Substitutions in a minibinder against a DUF4783 domain-containing protein

The starting design was a helical minibinder of 75 residues, modelled against a strand-rich surface of a DUF4783 domain-containing protein from a Bacteroidales bacterium. All structures and binding effects described here came from calculation rather than experiment.

Target: MRRSFPFFLFLISFPLFSFGTKDSSLTQINIQKQIKDAFIRGNAQQLSLCFNEVVDVKINGIDATYSRYQAELIVSDFFDKNPPKTFQIEQEGNTSECVTYTIATYTTSANCLFRVYYVIKRTKKTEKLQIYELSITKNKQCQLRK

Starting design: NDEEVAYLKRRIRRVLRKIRKLAKNPKARRLYLREMRKLRRFIRRNRNMSAEDLYQIVLIFLKSILAKMRAKAAQ

Computed backbone of the complex, before any changes:
């Protein structure tokens, strides 16, 4: 018998997205979330995606400038020796419009406390936010005992 | 902890020496004075921070100021 025809009543209108601005505060929230997730998971590769090509790293009293790849290896070794339990941002601030600092507390599965400092800068050409400095300092309160 | 604070003080002195050299340029000096008012306010507002945290953030501030002074002196 007869064929019925399908749907030409569907006009899919494309909504105009006029609010697709990527302002600096939304990008800042996103990089902070990525850094927090990387620390909580002990994921050095994830953290290194946030590194600048060259980053100042201070871990275990060794303070030097590294490539992104070298910094990843150093952070990977830190996470291997110090598996994560918690990561809490304590304070954020700006030294300028383009430079932020963060102070955080990293607690290991062995209940050792580390103070973490990192500096995020906006890259001039791409407006990308990247880590330029990372410092991890052991707190004296490794809380296993009385 | 005392070792870390002593280390941070040494780093701060090194950055301040570099700032002093750039402050011979008048534009860089005006920028430095403006930025130092911001840093002094920060220190006043954050007296409850530990010495280690405070010196670490002061070092970060001074490195940022130095970078701005270098850019201004290059204009």
């Amino acid at each position: 018998m007869r064929r019925s025809f399908p749907f030409f009543l569907f006009l899919i209108s494309f909504p105009l997205f006029s609010f697709g601005t990527k302002d600096s505060s939304l990008t800042q929230i996103n990089i902070q979330k990525q850094i927090k997730d990387a620390f909580i998971r002990g994921n050095a590769q994830q953290l290194s995606l946030c590194f600048n090509e060259v980053v100042d790293v201070k871990i275990n009293g060794i303070d030097a400038t590294y490539s992104r790849y070298q910094a990843e290896l150093i952070v990977s070794d830190f996470f291997d020796k110090n598996p994560p339990k918690t990561f809490q941002i304590e304070q954020e601030g700006n030294t300028s419009e383009c430079v932020t600092y963060t102070i955080a507390t990293y607690t290991t599965s062995a209940n050792c406390l580390f103070r973490v400092y990192y500096v995020i800068k906006r890259t001039k050409k791409t407006e990308k936010l990247q880590i330029y400095e990372l410092s991890i300092t052991k707190n004296k309160q490794c809380q296993l005992r009385k | 902890n005392d070792e870390e604070v002593a280390y941070l003080k040494r780093r701060i002195r090194r950055v301040l020496r570099k700032i002093r050299k750039l402050a011979k340029n008048p534009k860089a000096r005006r920028l430095y004075l403006r930025e130092m008012r911001k840093l002094r306010r920060f220190i006043r507002r954050n007296r409850n921070m530990s010495a280690e945290d405070l010196y670490q953030i002061v070092l970060i501030f001074l490195k940022s100021i130095l970078a701005k002074m270098r850019a201004k002196a290059a204009q």

Helix 3 of the binder supplied most of the interface. Its I57 and I60 lay against a largely hydrophobic patch formed by target Y101, I103 and V119, while F42 of helix 2 also reached Y101. On one side, binder D53 paired with target R115 and hydrogen-bonded to Y117, which binder Q56 also contacted. On the other, binder F61 and S64 met target T95. Binder K63 formed salt bridges with target D56 and E133, and helix 1 presented E4, Y7 and R11 to target K58 and D63. Each mutant was built from and compared with the best design up to that point, called the template.

(1) E4V was predicted to diminish binding. In helix 1, E4 had formed a salt bridge with target K58 and rested against T137. Valine kept no stable contact and the binder shifted, suggesting that a short, uncharged side chain suited this lysine-bearing site poorly.

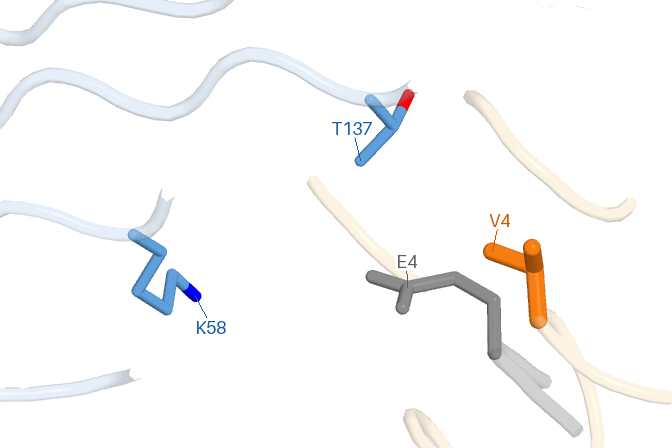
E4V near target K58 and T137, with the old side chain gray, the new one orange and target residues blue. Only one of the repeated predictions is pictured each time, with dashes for its possible hydrogen bonds; some don't hold up in repeat predictions, and the text doesn't count them.

(2) Y7D with K63L was predicted to bind far worse. Y7 had lain against target K58 and D63, hydrogen-bonding to the latter, whereas aspartate offered only a salt bridge to K58. Leucine at binder position 63 lost both pairings with target D56 and E133. The binder shifted, and although its E52 and Q56 gained contacts with target R115, D53 lost its hydrogen bond to Y117. Either substitution could have been responsible.

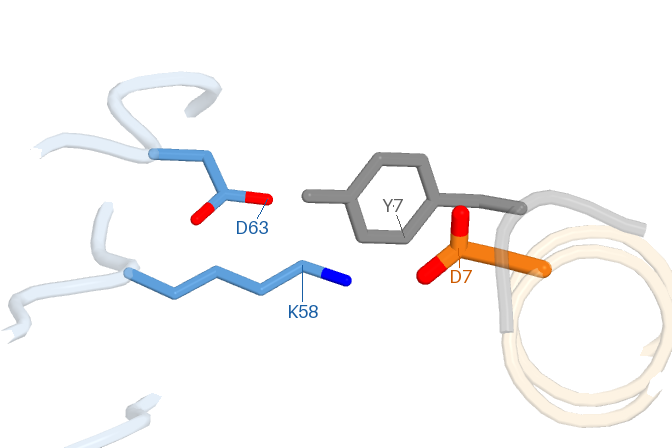
Y7D beside target K58 and D63.

(3) I57V was predicted to boost binding and became the template. Valine, one carbon smaller, preserved the contacts of this helix 3 position with target Y101 and I103, and the binder moved. The smaller hydrophobic group may have let the helix settle more comfortably, though the unchanged partners did not themselves explain the gain.

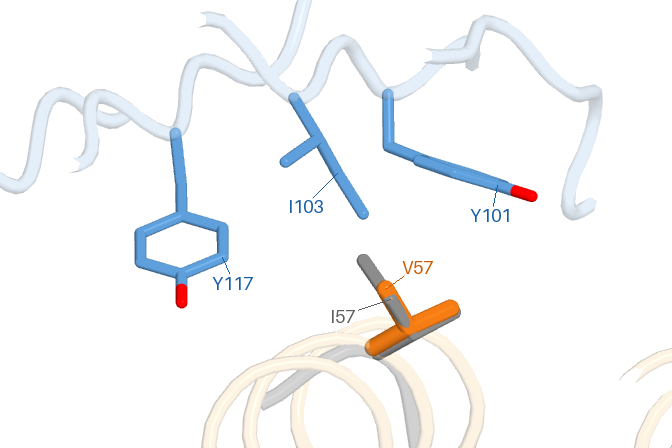
I57V with target Y101, I103 and Y117.

(4) E4D together with F42W left predicted binding about the same. The shorter aspartate gave up target K58 and T137 and only grazed K138. Tryptophan kept the helix 2 contact with target Y101 and added a hydrogen bond to it. A loss and a gain may have cancelled, or neither may have mattered much, and the template was retained.

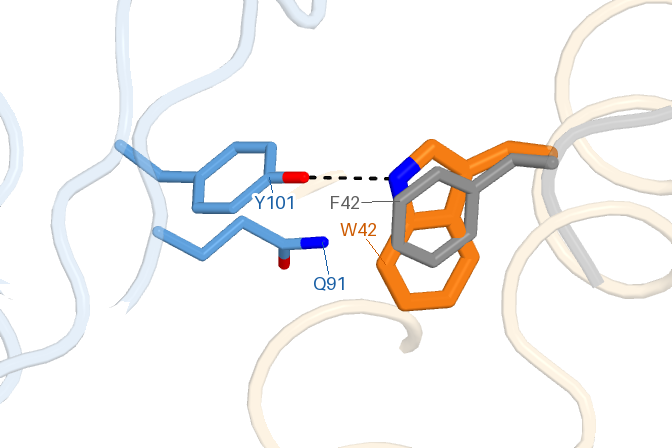
F42W near target Q91 and Y101.

(5) The mutant carrying E4Q and Q56P was predicted to bind much worse, and it could not be placed reliably on the target. Glutamine removed the charge that had paired with target K58, while proline replaced a residue lying against Y117. Proline lacks a backbone amide hydrogen and may have distorted helix 3, but its effect was not isolated.

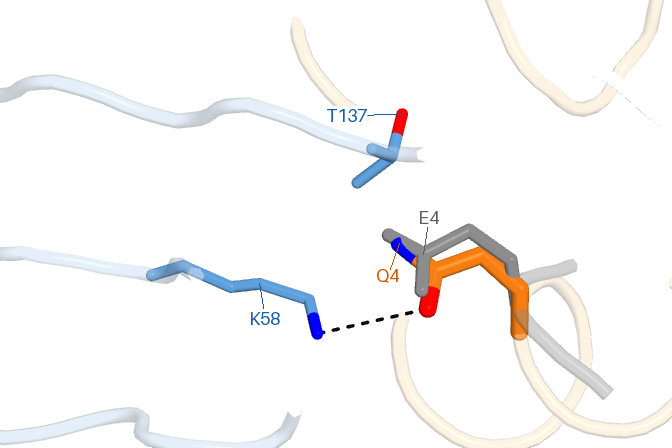
E4Q with target K58 and T137.

(6) V57T was predicted to diminish binding sharply, leaving no dependable model of the complex. Threonine resembles valine in shape but carries a hydroxyl in place of one methyl. That polar group was probably unfavorable against the ring of target Y101 and the aliphatic I103.

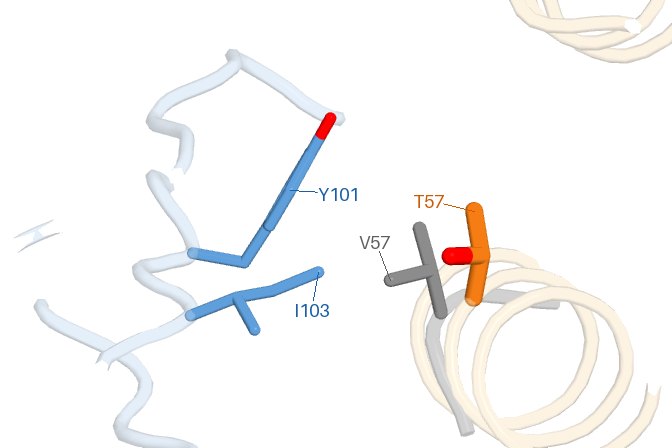
V57T laid onto the template's pose, with target Y101 and I103.

(7) F61K combined with K68Q was predicted to bind better, and both were carried forward. Like the phenylalanine before it, K61 lay against target T95, but its amine also hydrogen-bonded to the backbone of N94. Position 68 only brushed target S96 before and after, and binder F42 loosened its contact with Y101. The new hydrogen bond was a plausible source of the gain, although the substitutions were not tested apart.

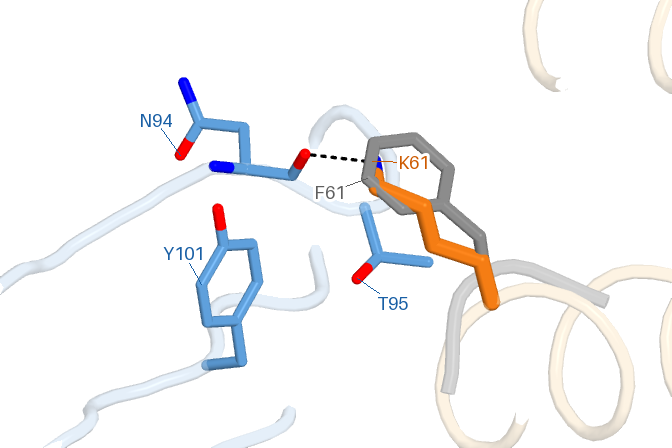
F61K with target N94, T95 and Y101.

(8) R11K with A71E made little difference to predicted binding and was not adopted. Lysine maintained the salt bridge from helix 1 to target D63, so either positive side chain appeared to serve. E71, late in helix 3, paired with target K124 where alanine had made no lasting contact, but this brought no evident benefit.

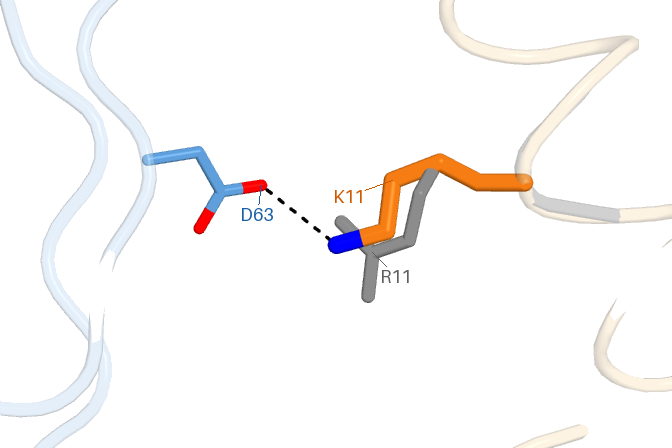
R11K beside target D63, with the old binder laid onto the new pose.

(9) E52Q and D53P together were predicted to diminish binding greatly, and the binder's placement became uncertain. In the template, E52 hydrogen-bonded to target T137, and D53 engaged I103, R115 and Y117. Proline could supply neither the charge nor the side-chain hydrogen bond of aspartate, making it the likelier cause, though this pair alone could not establish that.

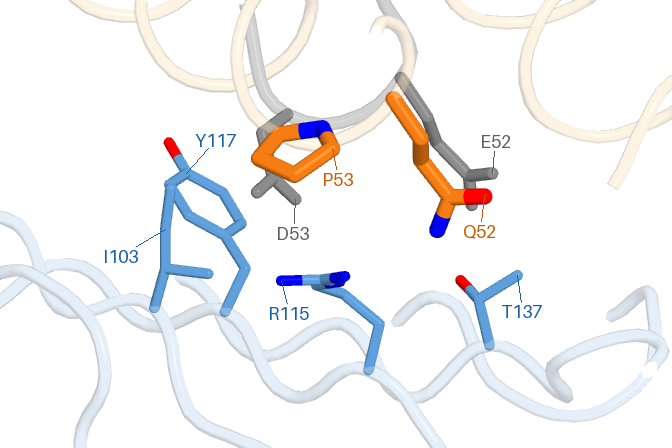
D53P and E52Q with target I103, R115, Y117 and T137.

(10) F42W, this time alone, left predicted binding essentially unchanged. On this template both aromatic side chains only skimmed target Y101, and a new contact between binder N1 and target K140 gave no apparent advantage. Position 42 seemed too peripheral for a larger ring to help.

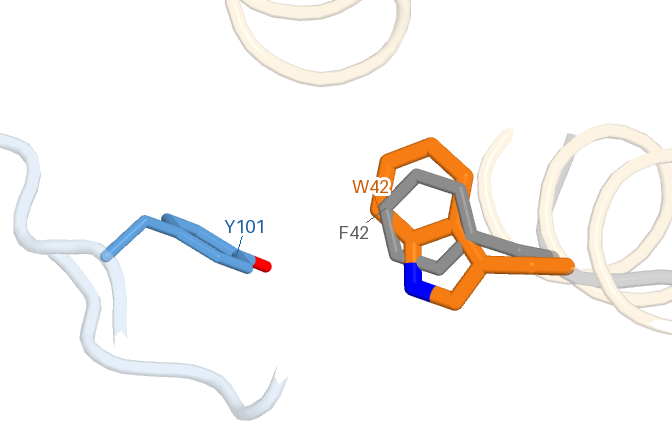
F42W next to target Y101.

(11) The I60V mutant was predicted to bind far worse. Isoleucine had spanned target Y101 and V119, whereas valine reached only V119, and binder K63 also lost its salt bridge to target D56. The same shortening had helped at position 57, but here the extra carbon appeared necessary to fill the space beside the tyrosine.

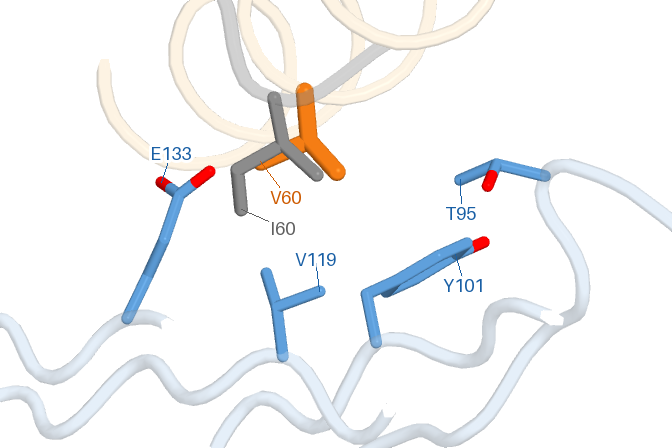
I60V among target T95, Y101, V119 and E133.

(12) V57W was predicted to diminish binding severely and yielded no trustworthy arrangement of the two chains. The indole was probably too bulky for the space valine occupied against target Y101 and I103. Taken with the isoleucine and threonine results, this pointed to a site favoring a small, nonpolar side chain.

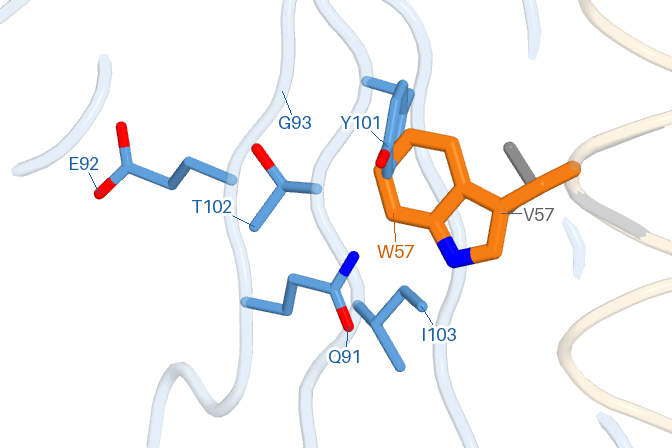
V57W laid onto the template's pose, with target Q91, E92, G93, Y101, T102 and I103.

(13) With D53P alone, the binder was predicted to bind much worse. Proline still touched target R115, but the salt bridge, the hydrogen bond to Y117 and the contact with I103 all disappeared. This substitution was therefore enough for a loss like that of mutant 9, probably through the missing carboxylate and perhaps also through backbone strain.

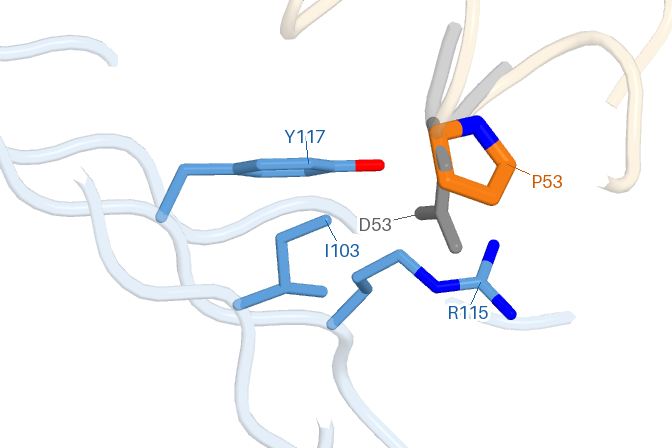
D53P with target I103, R115 and Y117.

(14) M49Q with D53Y was predicted to bind far worse, and no reliable binding position emerged. The loop residue M49 had made only glancing contact with target Q91 and I103. Tyrosine replaced the much more connected D53 with a large neutral ring unable to form a salt bridge with target R115, which was the more probable source of the loss.

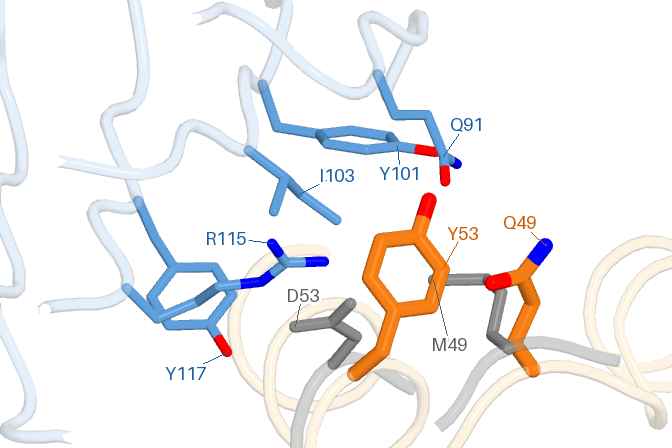
D53Y and M49Q laid onto the template's pose, with target Q91, Y101, I103, R115 and Y117.

(15) Pairing F42M with D53S was also predicted to diminish binding greatly, again without a well-defined complex. F42 had been only marginally in contact with target Y101. Serine is small and can hydrogen-bond, but it has no charge to offer target R115. Although F42M may have contributed, the result suggested that polarity alone was insufficient at position 53.

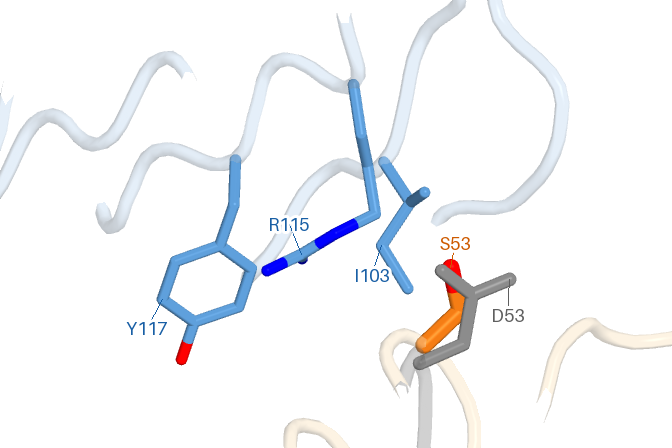
D53S with target I103, R115 and Y117.

(16) D53Y plus Q56E was predicted to bind much worse. The binder adopted a different orientation, with Y53 against target E90, Q91, I103 and R115. Binder E56 took over the salt bridge to R115, but neither position retained its contact with Y117. An acid one helical turn away thus did not make up for replacing the aspartate.

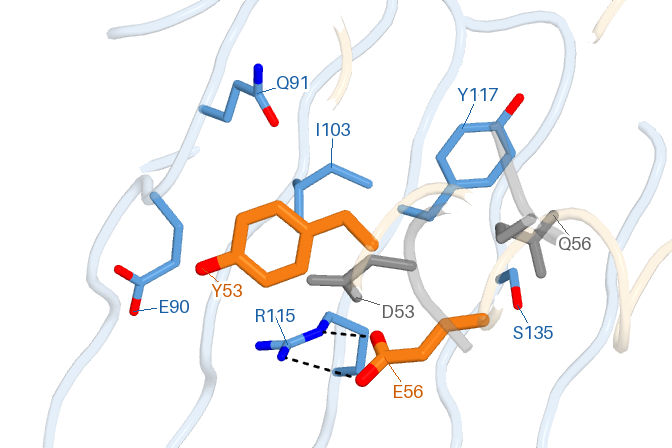
D53Y and Q56E with target E90, Q91, I103, R115, Y117 and S135.

(17) N1S with Y7A was predicted to diminish binding. The terminal N1 had only brushed target K138 and K140, while Y7 had lain against K58 and hydrogen-bonded to D63. Neither replacement held a contact. Removal of the tyrosine ring and hydroxyl was the likelier cause, in keeping with mutant 2, although position 7 was never changed alone.

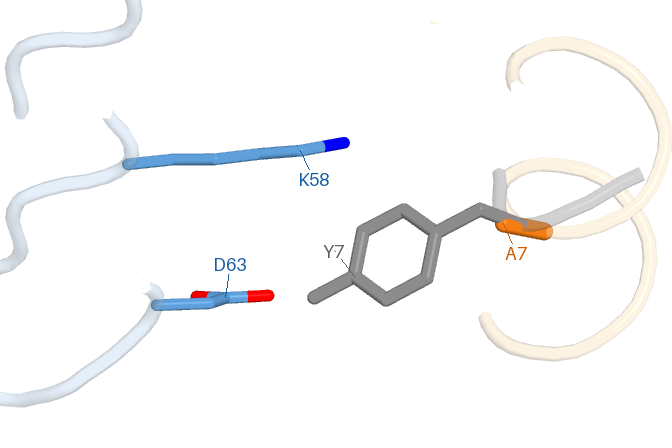
Y7A near target K58 and D63.

(18) E52Q with S64D was predicted to boost binding, and this mutant became the template. Position 52 exchanged its hydrogen bond to target T137 for one to Y117. S64 had by now only a faint contact with target T95, whereas aspartate nestled against T95 and V99 and hydrogen-bonded to S96. Both ends of the helix 3 interface thus gained new partners, and the benefit could not be assigned to either substitution.

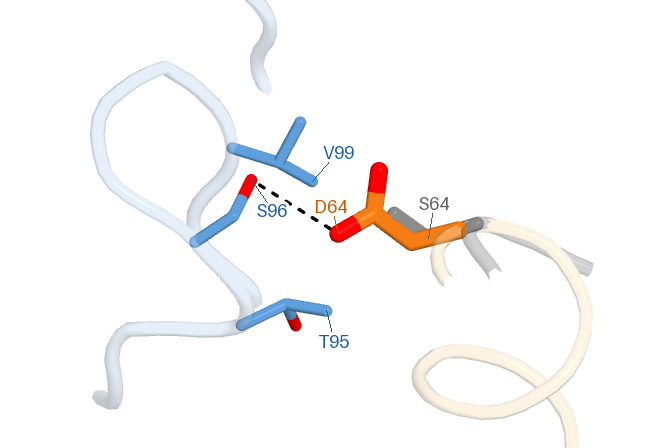
S64D with target T95, S96 and V99.

(19) F42D with I60V was predicted to bind far worse. Aspartate abandoned the slight contact of position 42 with target Y101, and V60 again reached V119 but not Y101. Binder Q52 lost its hydrogen bond to target Y117 and V57 lost contact with I103, although D64 gained a hydrogen bond to T95. Given mutant 11, the shortening at position 60 could plausibly account for the loss.

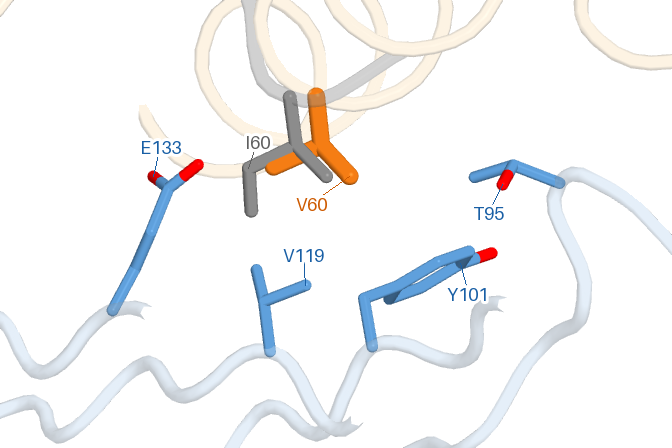
I60V with target T95, Y101, V119 and E133.

Mutant 18 was the best design overall, carrying E52Q, I57V, F61K, S64D and K68Q, all in helix 3. It was predicted to bind far better than the starting design, and its interface was modelled with confidence.

Final design: NDEEVAYLKRRIRRVLRKIRKLAKNPKARRLYLREMRKLRRFIRRNRNMSAQDLYQVVLIKLKDILAQMRAKAAQ

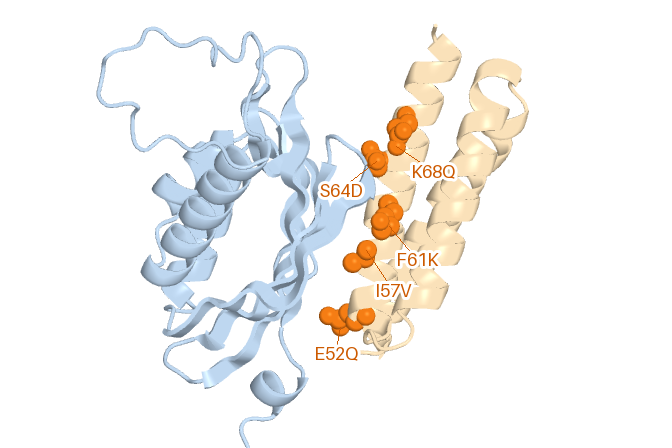
The final complex, with the target pale blue, the binder pale orange and side chains that differ from the start shown as orange spheres.

The predictions favored a binder with closely fitted hydrophobic residues over target Y101, I103 and V119: valine at position 57 and the longer isoleucine at 60. They strongly favored keeping aspartate at 53, opposite target R115 and Y117, since every mutant replacing it fared much worse. Around this core, the better designs carried polar side chains, with K61 and D64 facing target N94 to S96 and Q52 facing Y117, though each arrived as part of a pair. The results also supported retaining E4 and Y7 near target K58, a positive residue at 11 for target D63 and, less certainly, binder K63 for target D56 and E133. Enlarging position 42 or adding a salt bridge from 71 offered no evident gain. The changes to avoid, on these predictions, were a polar or bulky residue at 57, a shorter one at 60, loss of the acid at 53, and proline in this stretch of helix 3.